Mutational series of an antibody Fv against a ClpX-type ZB domain

The binder covers a largely helical surface of a ClpX-type ZB domain-containing protein from unclassified Candidatus Rokubacteria. One helical stretch presents glutamates beside small and aliphatic residues, another presents phenylalanines, and the adjoining loops add charged and aromatic side chains.

The target sequence, which may be a single domain of the protein, is: MGDADNRRPQLDVGIEALIEEMVPEALCDACLAFAFEVALDDVHAAVPRVLQASLRFTRKSSECFRCARTLELLTMR

The starting heavy and light variable domains are: VH: QVQLVQSGAEVKKPGASVKVSCKAFGYNFTSRAFHWVRQAPGQGLEWVGWISIRYDFTNYAQKFQGRVTMTRDTSISTAYMELSRLRSDDTAVYYCARSPRGSPPFSIWGQGTMVTVSS VL: DIQMTQSPSSVSASVGDRVTIACRASESIFKYLNWYQQRPGKAPQLLIYAASKLQSGVPSRFSGSGSGTDFTLTINSLQPEDFATYYCQQDARVRKTFGGGTKLEIK

The predicted pose of the binder on its target:
């Protein structure tokens, strides 16, 4: 538990920070990848880690703030 | 009524470091990120970086990578920006900025801190 | 990084004129473009966000438009207090970038 928090990938922490900053809006994985200038696969790997690391986050069907598509987005509870 | 109050002007020699502070009033300090923006005399605005207070997450503009460090002290509601290995072209006014919850970025600005780098 | 190019770099106009300032992004930033006004000796102030949304307290003579890579700020009836420098800024990526600015001088 503690070791995972101390060694968390910067992308994972960055995604949490950005989503909290944007509440109540949310971004889809593709728009997160665009925002952080990373590959979509990197975000697809990061989001499950974020969900495992914190009960403050969940997946919810919602409209992406940037692309306006309704997708299952990483959101804050 | 959120206010951001920055530390006073500084004069530094090339090669030194400077640490500018930005104290927040009237808001939950941890609920929003702080951004740093600088402006050289007679020049445009330049984004330096961002710190999430809650997560202690930072992201810096590429040109500052390796020379800038952003930190915070939640006990005194203060964000910091430290710039090392100063050069004359780092002479600028340094601003902190943030949004209130539910507002667009950079809607609240500090008064600016002049940093002068001269031999 | 996404480059933001503003034009013109300066403009002179008379009170009552309509002024348009352009901003171009090197990549699509969708609608995530902000405009700031900076009066001499002051911190910048947000005018417009999300390309076209007026910040609270900003006079209705200011408007913004555009999406993708090409954006404009328009001032429809220039007032003496509009003497300032105007900056665009992309807000689509974590790493923000500003345009070079447009200095508006009132004749």
């Amino acid at each position: 538990m503690g070791d995972a928090d101390n060694r968390r990938p910067q992308l994972d922490v960055g995604i949490e920070a950005l989503i909290e900053e944007m509440v109540p809006e949310a971004l889809c994985d593709a728009c997160l990848a665009f925002a952080f200038e990373v590959a979509l696969d990197d975000v697809h790997a990061a989001v499950p880690r974020v969900l495992q690391a914190s009960l403050r986050f969940t997946r919810k069907s919602s409209e992406c703030f940037r692309c306006a598509r309704t997708l299952e987005l990483l959101t804050m509870r | 009524q959120v206010q951001l109050v920055q530390s006073g002007a500084e004069v530094k020699k090339p090669g030194a470091s400077v640490k500018v502070s930005c104290k927040a009033f009237g808001y939950n300090f941890t609920s929003r990120a702080f951004h740093w923006v600088r402006q050289a005399p007679g020049q445009g605005l330049e984004w330096v970086g961002w710190i999430s207070i809650r997560y202690d997450f930072t992201n810096y503009a590429q040109k500052f990578q390796g020379r800038v460090t952003m930190t915070r002290d939640t006990s005194i509601s203060t964000a910091y920006m430290e710039l090392s290995r100063l050069r004359s072209d780092d002479t600028a006014v340094y601003y902190c900025a943030r949004s209130p919850r539910g507002s667009p970025p950079f809607s609240i600005w500090g008064q600016g801190t002049m940093v002068t780098v001269s031999s | 990084d996404i480059q933001m190019t503003q034009s013109p770099s300066s403009v002179s106009a008379s009170v009552g004129d309509r002024v348009t300032i352009a901003c171009r992004a090197s990549e699509s930033i969708f609608k995530y473009l902000n405009w700031y006004q900076q009066r001499p000796g002051k911190a910048p102030q947000l005018l417009i966000y999300a390309a076209s949304k007026l910040q609270s307290g900003v006079p209705s003579r200011f408007s913004g438009s555009g999406s993708g890579t090409d954006f404009t700020l328009t001032i429809n009836s220039l007032q003496p207090e509009d003497f300032a420098t105007y900056y665009c800024q992309q807000d689509a990526r974590v790493r923000k970038t500003f345009g070079g600015g447009t200095k508006l001088e009132i004749k």

All structures and binding effects described here are computed, and none has been measured. Binder residues are marked heavy or light, and numbering runs sequentially along each chain, without an antibody numbering scheme. Each design is made from, and compared with, the best one so far, called the incumbent.

(1) Should the binder carry heavy Arg54Trp, its affinity for the target is predicted to fall sharply. In the starting design, this CDR-H2 arginine lies against target Glu20 and forms a salt bridge with it, although it is also near the positive charge of target Arg56. With tryptophan, the binder cannot be placed reliably on the target, so its new contacts are unknown. Replacing a flexible, charged partner for the glutamate with a bulky neutral ring is a plausible cause. The starting design remains the incumbent.

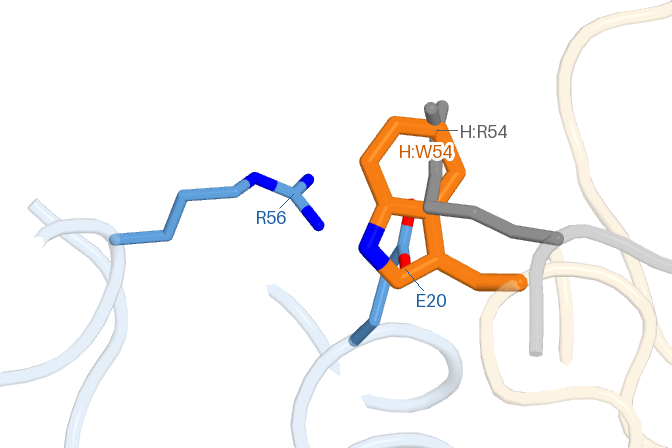
Heavy Arg54Trp is overlaid on the earlier pose near target Glu20 and Arg56, with the old side chain in gray, the new one in orange and target residues in blue. Each close-up shows one of several predicted models, with close polar atoms joined by dashes; the description keeps to bonds found in a majority of the models.

(2) The heavy Ser99His variant is expected to bind about as strongly as the incumbent. The CDR-H3 serine only grazes target Glu21, whereas the larger histidine rests against it. Elsewhere, light Ile2 gains contact with target Phe34, and the backbone of light Ala92 loses its hydrogen bond to target Arg66. These gains and losses may offset each other, and the mutation is not kept.

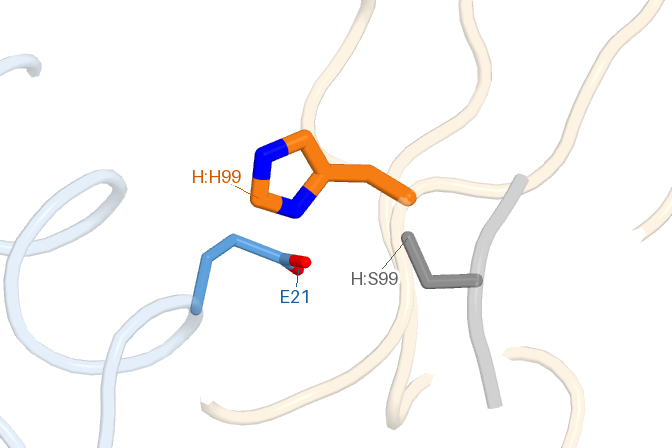
Heavy Ser99His is shown with target Glu21.

(3) The model suggests that light Arg95His leaves affinity roughly where it was. Both side chains at this CDR-L3 position make only marginal contact with target Glu37. The arginine forms no salt bridge there, which may be why its charge appears dispensable. The incumbent is unchanged.

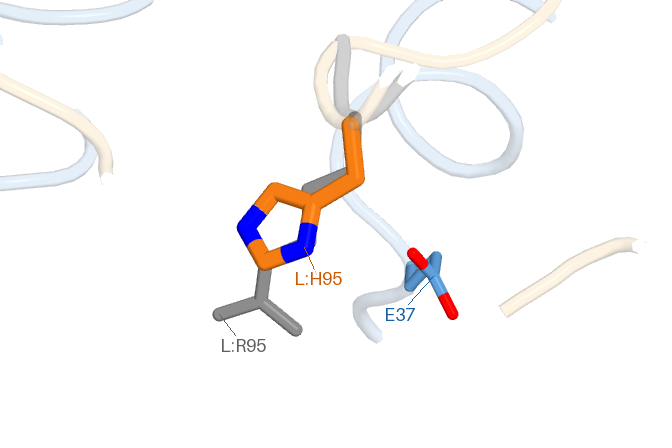
Light Arg95His is shown with target Glu37.

(4) For the design combining heavy Tyr55Phe and light Phe30Met, the computed verdict is a greatly impaired binder. Heavy Tyr55, in CDR-H2, lies across target Glu16, Ala17 and Glu20 and hydrogen bonds to target Glu20 and Arg56. Light Phe30, in CDR-L1, has no consistent target contact in the incumbent. The variant yields no dependable structure of the complex. Loss of the tyrosine hydroxyl from a polar site is the likelier explanation, but the two mutations are not tested separately. Neither is kept.

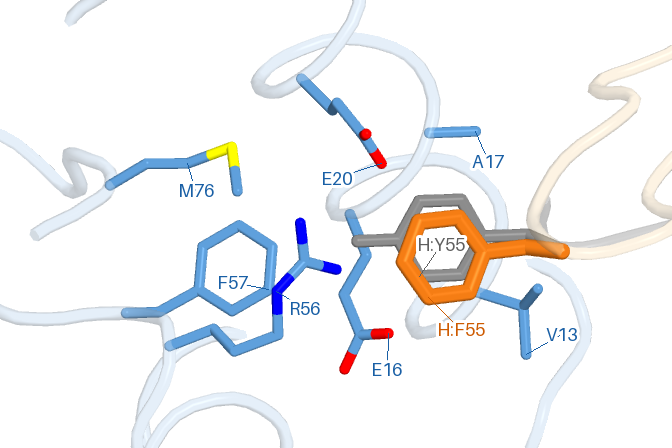
Heavy Tyr55Phe is overlaid on the earlier pose, among target residues including Glu16, Ala17, Glu20 and Arg56.

(5) Once heavy Phe57His and light Arg93Gln are made, the predicted interaction is severely undermined. Heavy Phe57, in CDR-H2, covers a nonpolar patch formed by target Val13, Gly14, Ala17 and Phe36. Light Arg93, in CDR-L3, runs along target Phe34 and Ala35 and forms a salt bridge with target Glu37. The variant's position on the target is uncertain. Histidine brings polarity to a hydrophobic site and glutamine removes a complementary charge, so either or both could be responsible. The incumbent stands.

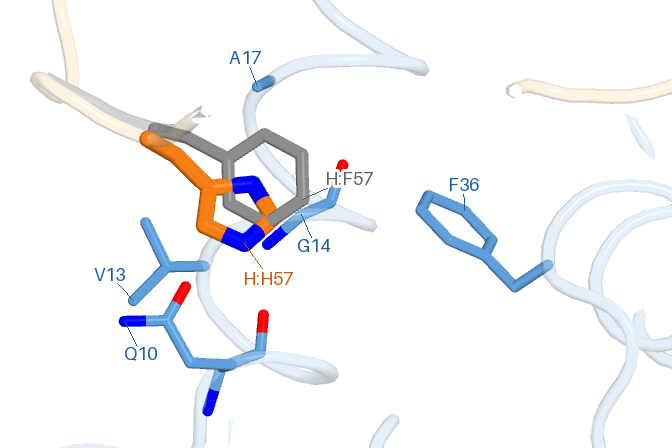
Heavy Phe57His is overlaid on the earlier pose beside target Gln10, Val13, Gly14, Ala17 and Phe36.

(6) The binder bearing light Arg93Phe and light Val94Trp is predicted to engage the target less tightly than the incumbent does. Light Phe93 still meets target Phe34 but gives up contact with target Ala35 and the salt bridge to target Glu37. Its CDR-L3 neighbour, light Trp94, touches target Ala35 and Phe36 as the valine did and still hydrogen bonds to the Ala35 backbone, though the backbone-to-backbone pairing is gone. Light Ala92 also loses its bond to target Arg66. These losses appear to outweigh a new hydrogen bond from heavy Ser99 to target Glu21 and the separation of light Asp1 from the like-charged target Glu37. Both mutations are discarded.

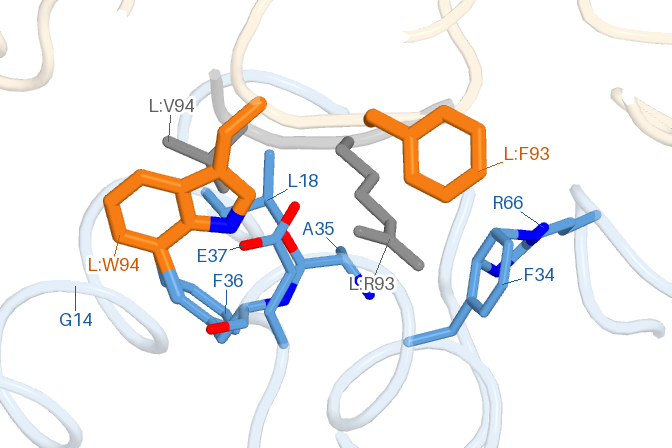
Light Arg93Phe and Val94Trp are shown with target residues including Phe34, Ala35, Phe36 and Glu37.

(7) Should the binder carry heavy Ala33Gly, its affinity is expected to rise. This CDR-H1 alanine presses against target Glu21 and hydrogen bonds to it through the backbone. Glycine keeps the bond and loses the packing, so the improvement does not come from added contact here. Removing the methyl group may give the glutamate more room or let the loop settle more comfortably. This design becomes the incumbent.

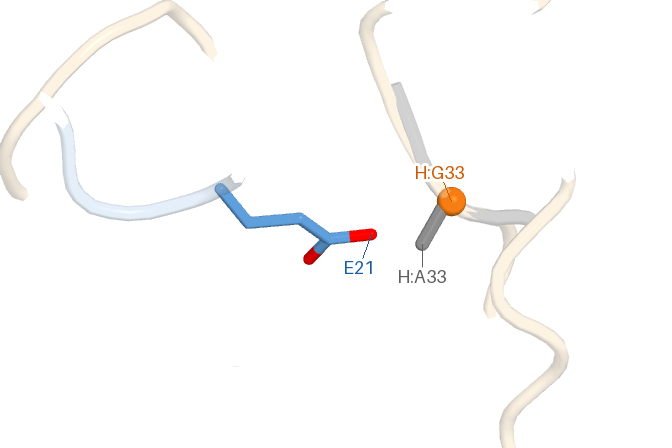
Heavy Ala33Gly is shown with target Glu21.

(8) The heavy Pro104Gln variant probably binds more strongly, according to the prediction. Neither residue at this CDR-H3 position makes lasting contact with the target, but nearby heavy Gly102 gains a backbone-to-backbone hydrogen bond with target Glu21. Proline restricts the shape of a chain, and its replacement may free the loop to approach the helix. The mutation is carried forward together with heavy Ala33Gly.

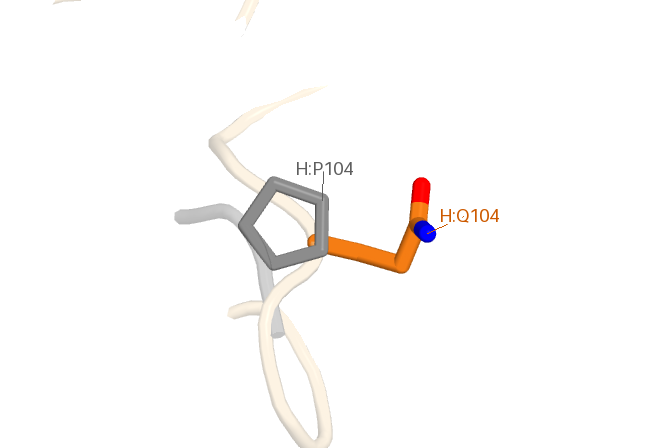
Heavy Pro104Gln is shown, with no target residue near enough to be drawn.

(9) The model suggests that heavy Ser103Asn with light Arg95Ile leaves affinity far lower than before. In CDR-H3, the asparagine lies against target Phe65 just as the serine does. In CDR-L3, the isoleucine, like the arginine, only brushes target Glu37. The contacts do not explain so large a loss, and the tolerance of histidine at light position 95 need not extend to isoleucine. Neither mutation is retained.

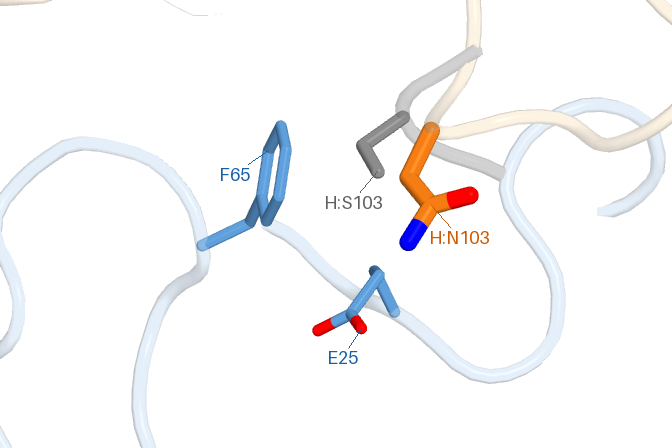
Heavy Ser103Asn is shown with target Glu25 and Phe65.

(10) For heavy Arg54Glu combined with light Val94Leu, the verdict is a large impairment of predicted binding. The charge reversal exchanges partners: heavy Glu54 forms a salt bridge with target Arg56 but sits against the like-charged target Glu20. Light Leu94 preserves the valine's contacts, including its backbone bond, and also reaches target Leu18. Meanwhile, heavy Trp50 loses target Leu18, heavy Phe57 shifts from target Phe36 to Ala17, and target Glu21 gains contact with heavy Arg32 but loses its hydrogen bond to heavy Ser99. Charge repulsion, displacement of the aromatic residues by leucine, or both may account for the result. The incumbent is unchanged.

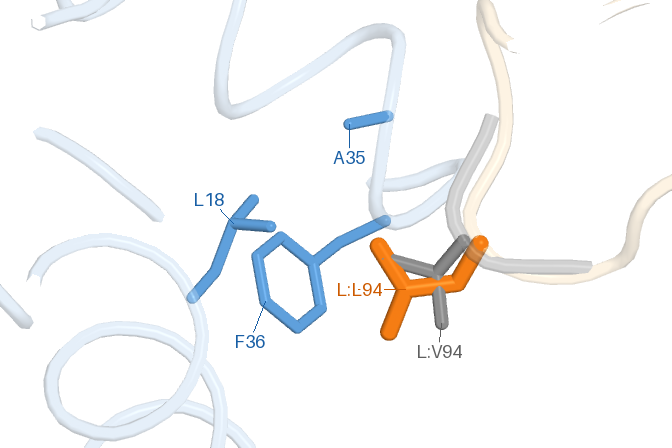
Light Val94Leu is shown with target Leu18, Ala35 and Phe36.

(11) Once heavy Ser52Asp and heavy Arg101Gly are made, the modelled interaction is weakened. In CDR-H2, aspartate makes fuller contact with target Ala17 than serine does, but it places a negative charge near target Glu21. In CDR-H3, the arginine skims target Glu20, Glu21 and Val23, while glycine keeps only a faint contact with Glu21. That glutamate again gains contact with heavy Arg32 and loses its bond to heavy Ser99. Both mutations make the binder more negative opposite an acidic surface, which is a reasonable explanation, although their shares are unknown. Both are dropped.

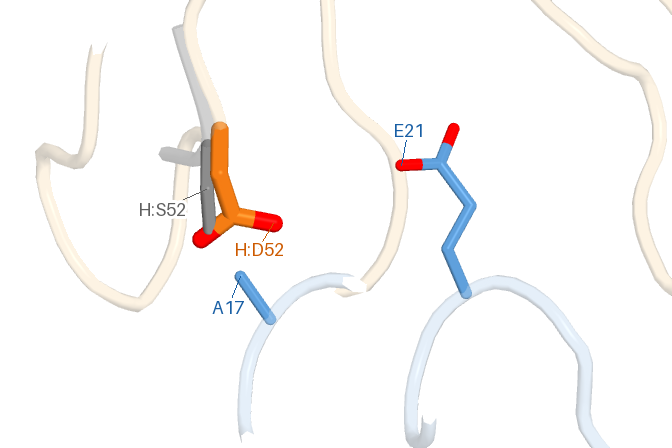
Heavy Ser52Asp is shown with target Ala17 and Glu21.

(12) The binder bearing heavy Tyr55Trp is predicted to engage the target far less tightly than the incumbent does. In the incumbent, the tyrosine contacts target Val13, Glu16, Ala17 and Glu20 and hydrogen bonds to target Glu20 and Arg56. No trustworthy binding arrangement emerges for tryptophan. Its larger ring has no hydroxyl and probably cannot reproduce that combination of fit and hydrogen bonding. This single mutation shows the sensitivity of the position, consistent with design 4, and is not kept.

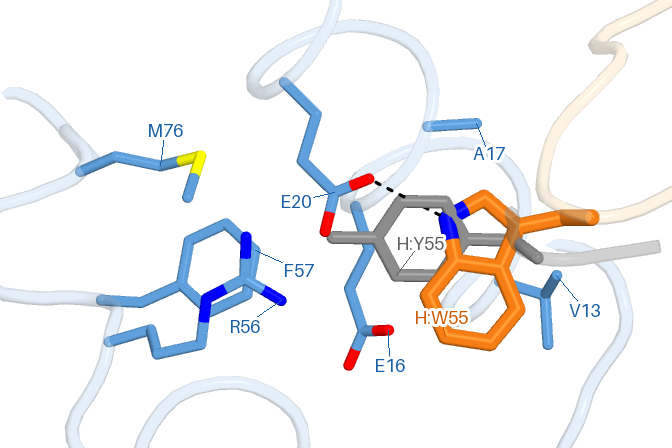
Heavy Tyr55Trp is shown with target residues including Val13, Glu16, Ala17, Glu20 and Arg56.

(13) Should the binder carry light Ser28Thr, its computed affinity holds about steady. Either small hydroxyl side chain at this CDR-L1 position scarcely reaches target Phe34, so the extra methyl group seems to matter little. Target Arg66 gains a hydrogen bond with the backbone of light Asp91 and loses contact with light Phe30. The incumbent stands.

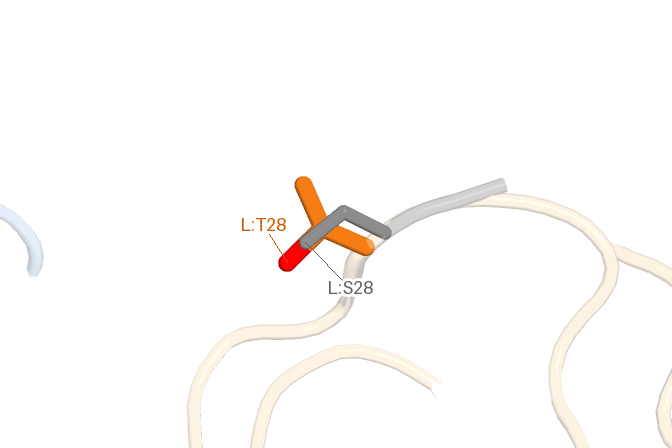
Light Ser28Thr is shown, with no target residue within drawing distance.

(14) The heavy Gly33Leu variant is expected to bind less strongly. Leucine keeps the backbone hydrogen bond to target Glu21 and restores packing against it, but heavy Trp50 loses its contacts with target Ala17, Leu18 and Glu21. Heavy Ser31 gains contact with target Glu20 and heavy Tyr55 gains a hydrogen bond to target Glu16, apparently without compensating. Together with design 7, this suggests that a side chain here crowds the interface, with leucine large enough to dislodge the tryptophan. Glycine is retained.

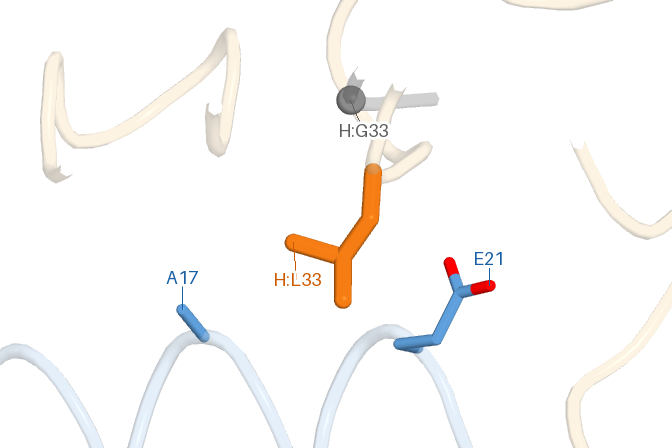
Heavy Gly33Leu is shown with target Ala17 and Glu21.

(15) The model suggests that heavy Phe57Tyr with light Tyr32Ala leaves affinity higher than before. Heavy Tyr57 keeps an aromatic ring on target Val13, Gly14 and Phe36, though it lacks the phenylalanine's contact with target Gln10. In CDR-L1, light Tyr32 lies against target Phe65 and Arg66 and hydrogen bonds to the Phe65 backbone, whereas alanine hardly reaches Arg66. Light Phe30 gains contact with target Cys67, and heavy Tyr55 loses its hydrogen bond to target Glu20. The smaller residue may let CDR-L1 reseat, but the contacts do not clearly explain the gain, and neither mutation can be credited alone. Both are carried forward.

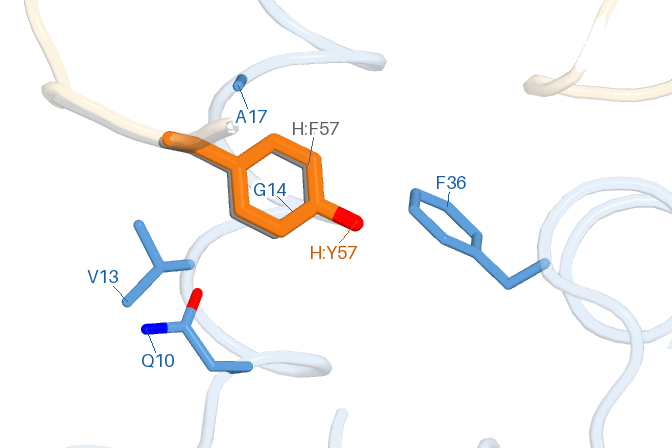
Heavy Phe57Tyr is shown with target Gln10, Val13, Gly14, Ala17 and Phe36.

Design 15 is the best overall. It carries heavy Ala33Gly, Phe57Tyr and Pro104Gln together with light Tyr32Ala. Its predicted binding is far better than that of the starting design, and its interface is modelled with confidence.

Its sequences are: VH: QVQLVQSGAEVKKPGASVKVSCKAFGYNFTSRGFHWVRQAPGQGLEWVGWISIRYDYTNYAQKFQGRVTMTRDTSISTAYMELSRLRSDDTAVYYCARSPRGSQPFSIWGQGTMVTVSS VL: DIQMTQSPSSVSASVGDRVTIACRASESIFKALNWYQQRPGKAPQLLIYAASKLQSGVPSRFSGSGSGTDFTLTINSLQPEDFATYYCQQDARVRKTFGGGTKLEIK

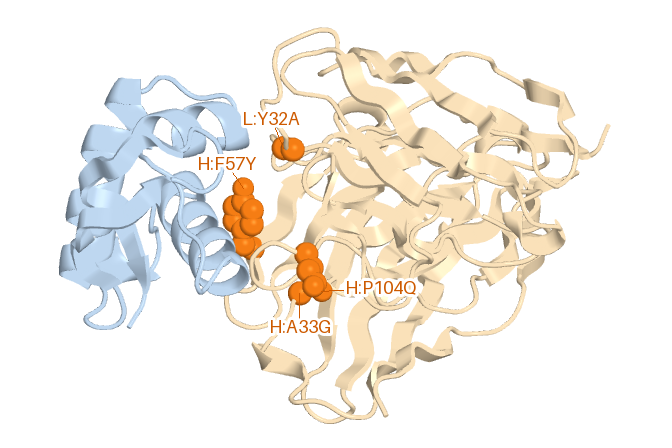
The whole final complex is shown with the target in pale blue, the binder in pale orange and the side chains that differ from the start as orange spheres.

Against this target, the predictions favor a heavy chain that meets the acidic helix with aromatic rings, hydrogen bonds and positive charge. They favor arginine at heavy 54 opposite target Glu20, tyrosine at heavy 55 reaching target Arg56, and tyrosine or phenylalanine at heavy 57 over target Val13, Gly14 and Phe36. Around target Glu21, hydrogen bonds come from heavy Trp50 and Ser99 and from the backbones of heavy Gly33 and Gly102. Room and flexibility appear to help there, with glycine preferred at heavy 33 and glutamine preferred over proline at heavy 104.

On the light chain, the favored designs keep arginine at position 93 paired with target Glu37, and a compact valine at position 94 bonded backbone to backbone with target Ala35. Light Ile2 and Ala92 cover target Phe34, light Phe30 meets target Arg66 and Cys67, and light position 32 need not be aromatic, at least alongside heavy Tyr57. The predictions disfavor tryptophan at heavy 54 or 55 and bulk at heavy 33. With less certainty, because the mutations come in pairs, they also disfavor acidic residues facing target Glu20 or Glu21, loss of the heavy Tyr55 hydroxyl or the light Arg93 charge, histidine at heavy 57, larger residues at light 94, and heavy Asn103 combined with light Ile95.